Reading a nanobody's interface with a bacterial acyl carrier protein

The starting design is a nanobody modelled against a largely helical surface of acyl carrier protein from bacteria.

Target sequence: MSEEAIAQRVIRVIAKNKKMAPEELSPVTRFEDLKMDSLDALNMIFALEEEFDINIPNEEAVKMKSVEEAIHGVEELLKAKSSLSN

Starting nanobody: QVQLVESGGGSAQPGGSLRLSCAVSGSGFRIFLMGWFRQAPGKQRELVARIRADGGRTNYADSVKGRFTISRDNGWNTVYLQSNSLKPEDSAVYYCNVLTGSDDTFDLDNYWGQGTQVTVSS

Folding the sequences together gives this model.
Amino acid sequence: MSEEAIAQRVIRVIAKNKKMAPEELSPVTRFEDLKMDSLDALNMIFALEEEFDINIPNEEAVKMKSVEEAIHGVEELLKAKSSLSN
Amino acid sequence: QVQLVESGGGSAQPGGSLRLSCAVSGSGFRIFLMGWFRQAPGKQRELVARIRADGGRTNYADSVKGRFTISRDNGWNTVYLQSNSLKPEDSAVYYCNVLTGSDDTFDLDNYWGQGTQVTVSS
Repeated sequence: MSEEAIAQRVIRVIAKNKKMAPEELSPVTRFEDLKMDSLDALNMIFALEEEFDINIPNEEAVKMKSVEEAIHGVEELLKAKSSLSN
Repeated sequence: QVQLVESGGGSAQPGGSLRLSCAVSGSGFRIFLMGWFRQAPGKQRELVARIRADGGRTNYADSVKGRFTISRDNGWNTVYLQSNSLKPEDSAVYYCNVLTGSDDTFDLDNYWGQGTQVTVSS
């Protein structure tokens, strides 16, 4: 069995979407510094939704300006999804 | 800037239908996502339906699948929610929601309509 932390999965998705090696990204990496435009932002959001089987509300999507913010947003959405299923 | 105008709300009997509309106006932006959310008293706002501008996935809340249909016009200026087989549980304020972006920045912008009340009698 292999288990991958949410943070590692987020980094992998973002790296694949931007055609980068995961090692080029860290939690403090800001998407502005990668010269991402708004279409890049949208495609990243879609890729994260597919990876985690979640819906990212627009208000959460607009907050994701860095790798760590994307990780945090996904973590919070997964917690909320789990809580609602209880 | 972006302006959203909702219409089509009102009262319905159980089993009835309403067609909600949201007209989007303004310039200087691309529309990426359009959708409908709803909020009943004492509950959090929840996604009802969402449609992508690129012709990709539509998403529906499980509670409305098979009963509600989201659609858009060809010009992407108006999004619709055809709400069939209405139940008292569907009573809520329904909000139009739009995500936009521009060509030269990472930033995405989120816009909400003022809301339109849907009331289904019990």

Numbering runs sequentially along each chain and follows no antibody scheme. The nanobody's CDR1 (F32, L33) and CDR2 (R52) cover target L42 and F46, while its R50 forms a salt bridge with target E49. CDR3 reaches across target S38, A41, N58 and K65, and lays F106 against target F31 and M36.

Every structure and effect here is computed by modelling, and none is measured. All changes are in the binder. Each mutant is built on the running best, initially the starting design, and replaces it only if predicted to improve on it.

The first mutant combines F32L, G101M and F106Y. Binder F32 rests on target S38 and L42, G101 grazes S38, and F106 contacts F31, M36, A41 and K65. Is this mutant worth pursuing for binding?

Prediction: Not for binding; it is about unchanged. M101 meets target D37 and S38, and the Y106 hydroxyl reaches the backbone of target M64. However, CDR3 loses its hydrogen bonds to target S38 and its salt bridge to K65, so gains and losses may cancel.

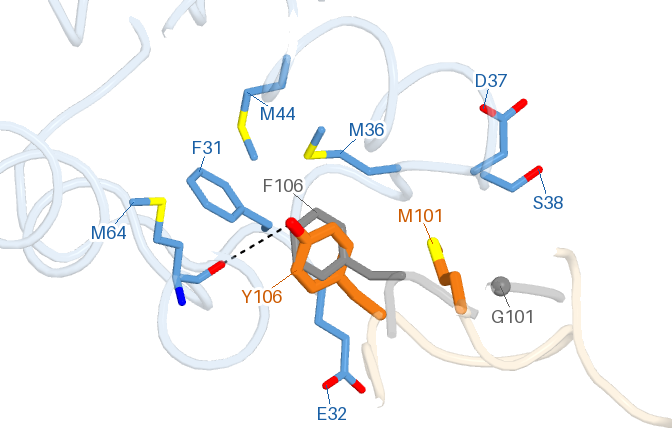
F106Y and G101M near target F31, M36, S38 and M64, with old side chains gray, new ones orange and target residues blue. Only one of the repeated predictions is pictured each time, with dashes for its possible hydrogen bonds; some don't hold up in repeat predictions, and the text doesn't count them.

Binder F32 lies on target S38 and L42, L99 leans on N58, and D107 pairs with K65. Do F32Y, L99V and D107H make this a better binder?

Prediction: No, a far worse one. No reliable pose emerges. Histidine gives up the negative charge facing target K65 and valine has less reach than leucine, but neither can be blamed individually.

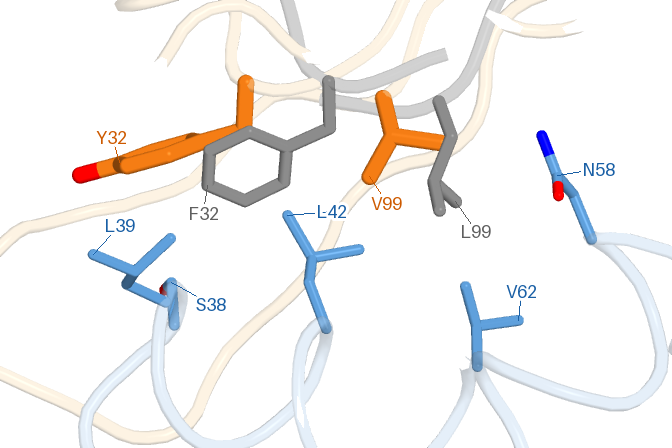
F32Y and L99V with target S38, L42 and N58.

Binder R57 has no steady partner, D103 brushes target D37 and S38, and N110 hydrogen-bonds to N58. Will R57E, D103S and N110G let the binder engage the target more strongly?

Prediction: No, far less strongly. The complex becomes uncertain. Glycine removes a hydrogen-bonding side chain, and the added glutamate may suit this acidic target poorly.

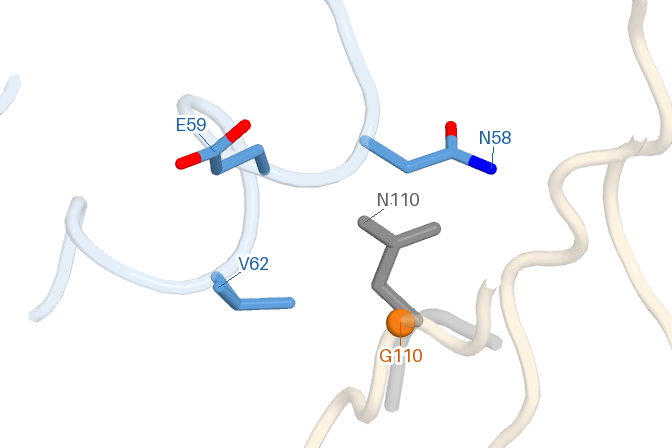
N110G beside target N58, E59 and V62.

Binder G101, in CDR3, only skims target S38. Is G101M alone worth pursuing?

Prediction: No, it binds worse, with no dependable pose. Methionine was tolerated alongside F32L and F106Y, so its effect seems to depend on its neighbours.

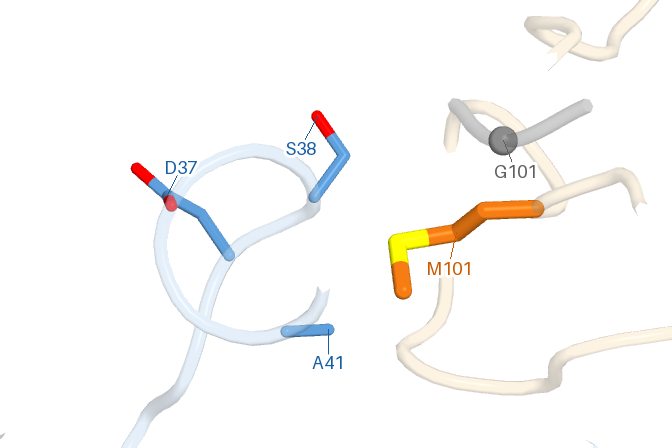
G101M beside target D37, S38 and A41.

Binder F32 covers target S38 and L42, R57 makes no lasting contact, and L99 touches N58. Do F32M, R57K and L99S make a better binder?

Prediction: No, a worse one. Its placement is unresolved. Small, polar serine may fail to replace leucine's packing, though the other changes could contribute.

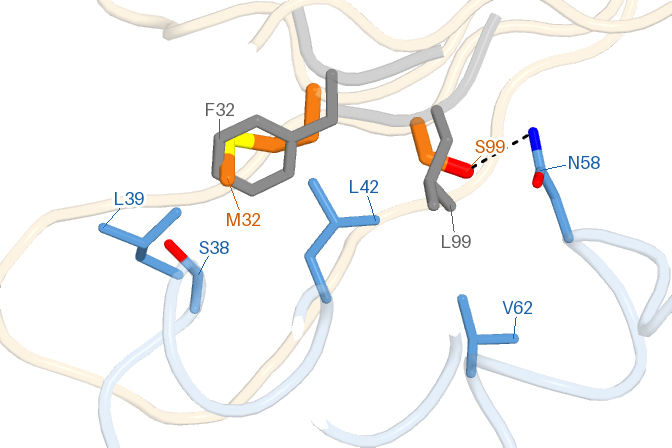
F32M and L99S with target S38, L42 and N58.

Binder F32 sits against target S38 and L42, D103 lies loosely by D37 and S38, and N110 bonds to N58. Will F32D, D103N and N110Y strengthen engagement?

Prediction: No, it is far weaker, and no pose is convincing. A charge beside hydrophobic target L42 could be costly, as could a bulky ring replacing the amide at binder position 110.

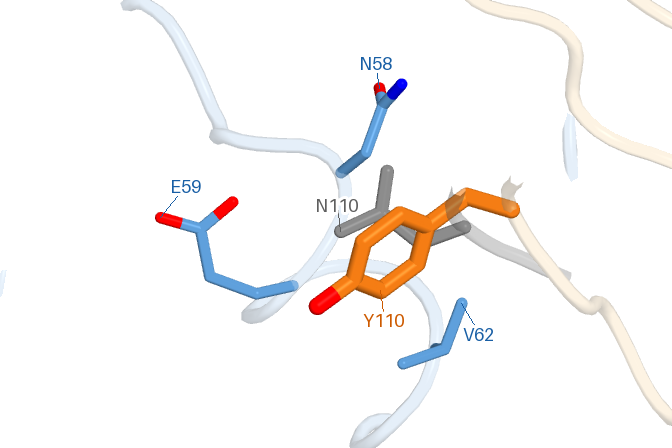
N110Y near target N58, E59 and V62.

In CDR1, binder F32 spans target S38 and L42. Is F32L alone worth pursuing?

Prediction: Not for binding; it is much the same. Leucine keeps target S38 but leaves L42, while binder F106 gains target M44 and binder N110 bonds to target E59. The aromatic ring appears dispensable.

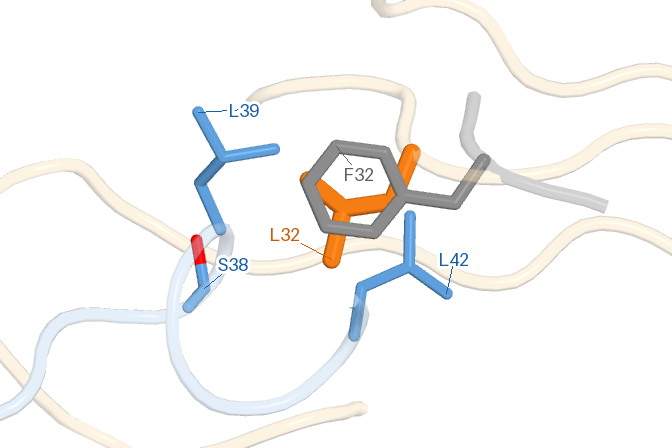
F32L beside target S38, L39 and L42.

Binder R52 rests on target F46, L99 on N58, and L108 on S38 and A41. Do R52Y, L99P and L108F make a better binder?

Prediction: No, a far worse one. The model cannot place it reliably. Proline may distort CDR3, or the two new rings may crowd the interface.

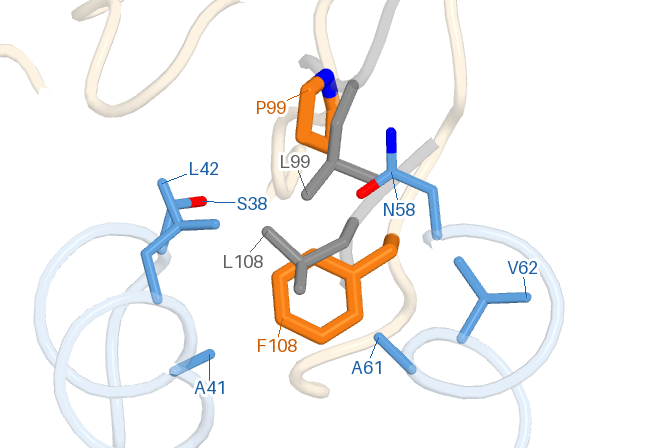
L108F and L99P with target S38, A41 and N58.

Binder A53 has no stable contact, G101 grazes target S38, and S102 makes a backbone hydrogen bond with that same serine. Will A53V, G101A and S102D give stronger engagement?

Prediction: No, far weaker, with no trustworthy pose. Aspartate near target D37 might be repelled, though the loss cannot be traced to one change.

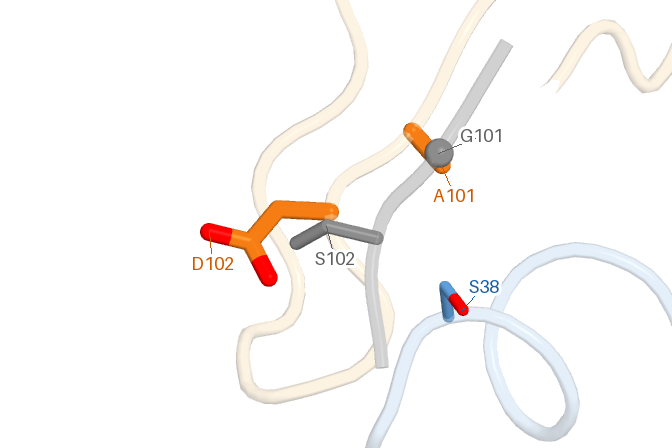
S102D and G101A beside target S38.

Binder N110 both touches and hydrogen-bonds to target N58. Is N110G alone worth pursuing?

Prediction: No, it binds far worse and has no settled pose. This isolates N110 as important, probably because its amide ties CDR3 to target N58. All three mutants that replace it fare badly.

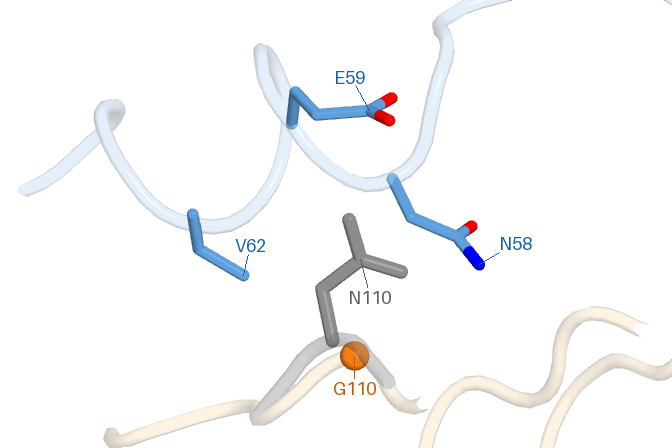
N110G with target N58, E59 and V62.

Binder L33, in CDR1, lies against hydrophobic target L42 and F46. Does L33R make a better binder?

Prediction: Yes, it does. Arginine keeps contact with target F46, forms a salt bridge with E49, and hydrogen-bonds to N58 and the I56 backbone. Binder R50 also gains a bond to target N55. Arginine's long stem probably preserves some packing while its charged tip reaches polar partners that leucine cannot use. This mutant becomes the running best.

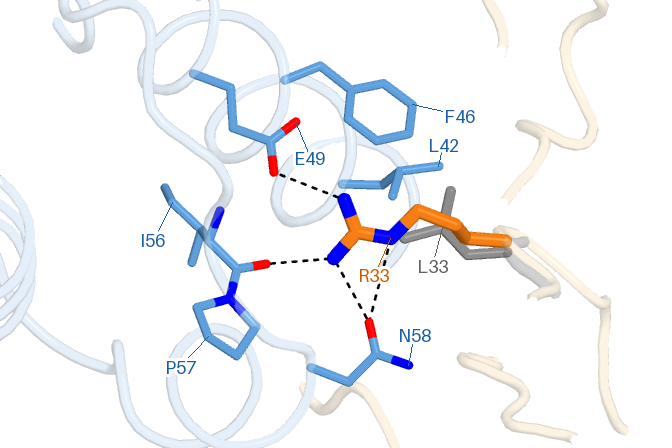
L33R among target F46, E49, I56 and N58.

Binder F32 touches target S38 and L42, G101 skims S38, and L108 now contacts S38, A41 and A61. Will F32L, G101M and L108M let the binder engage more strongly?

Prediction: Yes, more strongly. The pose shifts, with L32 on target S38, M101 on D37 and S38, and M108 on V62. Binder R30 gains target S38 and binder R52 gains target L42 and N43, although CDR3's hydrogen bonds to S38 disappear. Flexible methionines may suit the new seating. Neither F32L nor G101M helped the starting design alone, and L108M is not isolated, so the credit is shared. All three join R33 in the running best.

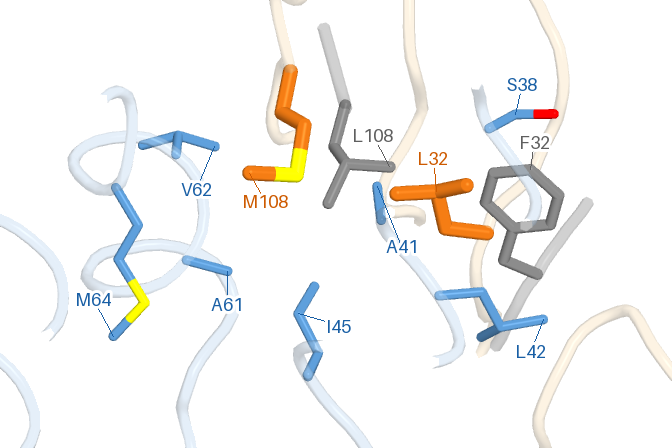
L108M and F32L with target S38, A41, L42 and V62.

Binder M101 covers target D37 and S38, and D107 pairs with K65. Binder F106 contacts target F31, E32, M36, A41 and K65, with a backbone hydrogen bond to E32. Is a mutant with M101R, F106K and D107E worth pursuing?

Prediction: No, it binds far worse, and its pose is uncertain. Although the target is acidic, lysine is probably a poor replacement for a ring among nonpolar side chains. The other changes may add to the loss.

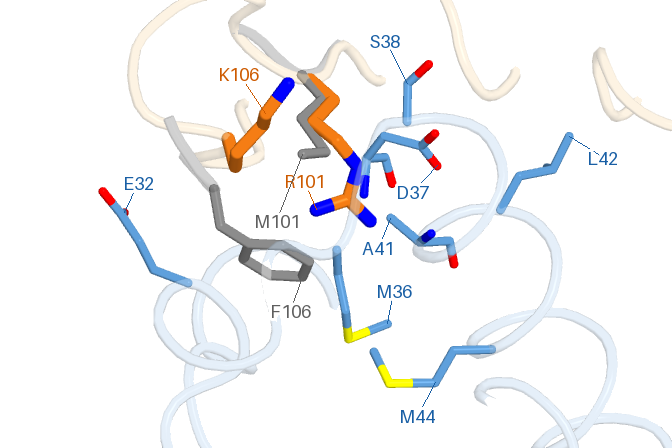
F106K and M101R near target E32, M36 and D37, with the mutant laid onto the earlier design's pose.

Binder R30 touches target S38, M101 meets D37 and S38, and F106 fills the patch around F31 and M36. Do R30S, M101L and F106L make a better binder?

Prediction: No, a far worse one. S30 hardly reaches target S38, while L101 keeps methionine's partners and adds A41. L106 leaves its patch and touches only target K35, suggesting that hydrophobicity alone is not enough there.

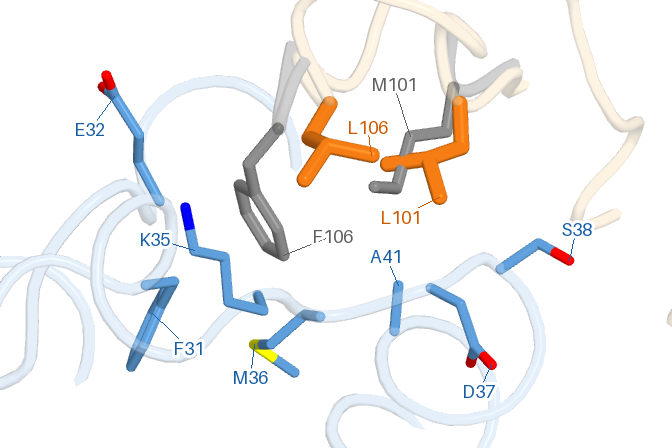
F106L and M101L with target F31, K35, M36 and D37.

Binder F106 nestles among target F31, E32, M36, A41 and K65. Will F106Y alone strengthen engagement?

Prediction: No, it weakens it. Tyrosine keeps those neighbours and bonds to the target M64 backbone, but the backbone bond to E32 goes. Binder M108 also gains target I45 and A61, so the contacts do not readily explain the decline. This change was part of a neutral combination earlier, so any cost may depend on context.

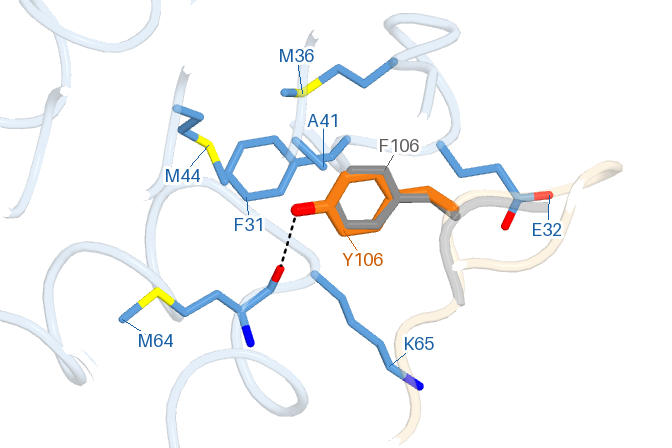
F106Y among target F31, E32, M36 and M64.

Binder L32 touches target S38, R33 links E49, I56 and N58, and D107 pairs with K65. Is a mutant with L32A, R33Y and D107Y worth pursuing?

Prediction: No, it binds far worse. The pose moves and A32 makes only faint contact. Y33 lies on target F46 and hydrogen-bonds to E49, while Y107 rests against K65. Both former salt bridges are gone, a plausible reason for the drop.

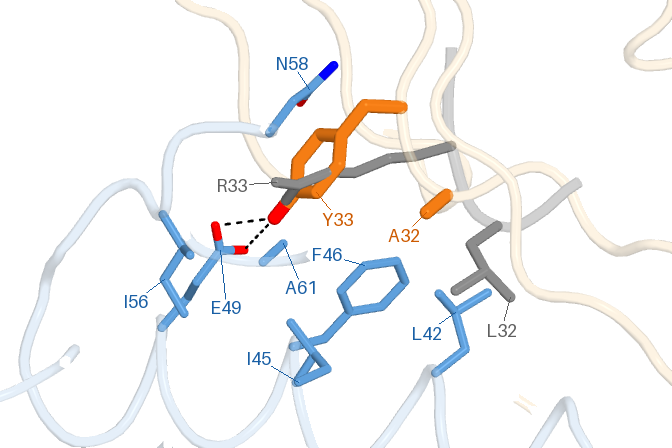
R33Y and L32A with target F46, E49, I56 and N58.

Binder R33 bridges to target E49 and bonds to I56 and N58. Binder R52 covers target L42 and F46 and bonds to N43, and F106 sits by F31 and M36. Do R33M, R52H and F106Y make a better binder?

Prediction: No, a worse one. M33 touches only target I45, H52 loses the N43 bond, and Y106 again reaches the M64 backbone. The lost polar links may matter, but F106Y is unfavorable here even alone.

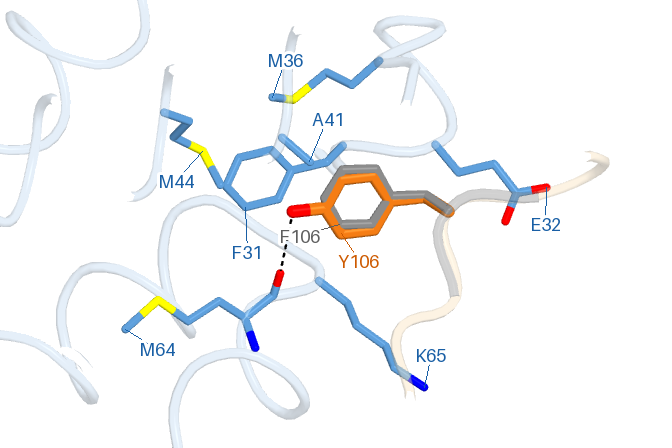
F106Y with target F31, M36, M64 and K65.

In CDR2, binder R52 contacts target L42, N43 and F46, D54 brushes L42, and N59 has no steady partner. Will R52N, D54A and N59T give stronger engagement?

Prediction: No, about as strong. N52 keeps only target L42, A54 grazes L39 and L42, and T59 stays free. Binder R57 also loses a salt bridge it had formed with target E50. These contacts may be dispensable, or the changes may offset one another. The running best stays.

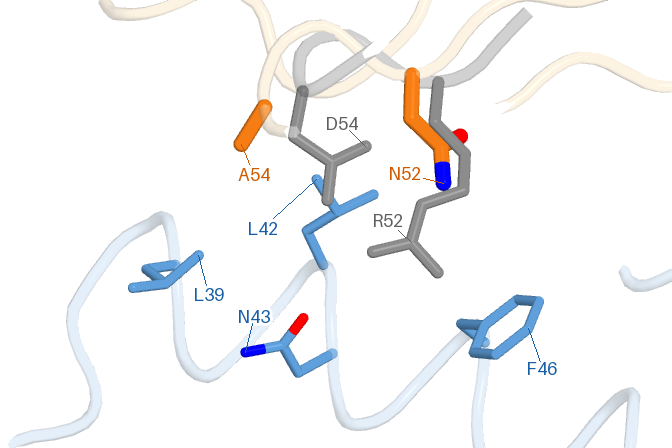
R52N and D54A near target L39, L42, N43 and F46.

The overall best carries F32L, L33R, G101M and L108M. It has a confidently modelled interface and is predicted to bind far better than the start.

Its sequence: QVQLVESGGGSAQPGGSLRLSCAVSGSGFRILRMGWFRQAPGKQRELVARIRADGGRTNYADSVKGRFTISRDNGWNTVYLQSNSLKPEDSAVYYCNVLTMSDDTFDMDNYWGQGTQVTVSS

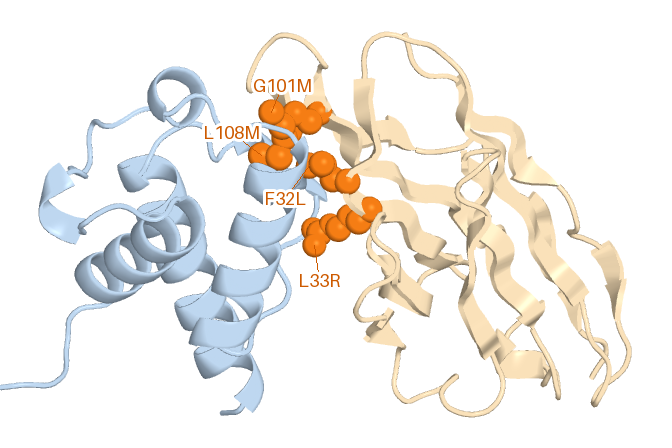
The whole final complex, with the target pale blue, the binder pale orange and side chains differing from the start as orange spheres.

For this target, the predictions favor a polar network around its E49 and N58 together with a well-fitted ring by its F31 and M36. The clearest preferences in the binder are arginine at 33, reaching target E49, I56 and N58, asparagine at 110, bonding to N58, and phenylalanine at 106, where even tyrosine falls short in the best design. Leucine at 32 and methionines at 101 and 108 are favored as a set.

Binder L99 and the D107 salt bridge to target K65 seem worth keeping, though neither is changed alone. Binder R50 and N97 also support the polar network but are untested, while positions 52, 54 and 59 look more tolerant. The predictions argue against stripping the side chain from 110 and, less directly, against uncharged replacements at 33 or nonaromatic ones at 106. A modelled gain in contacts is not by itself a reason to expect stronger binding.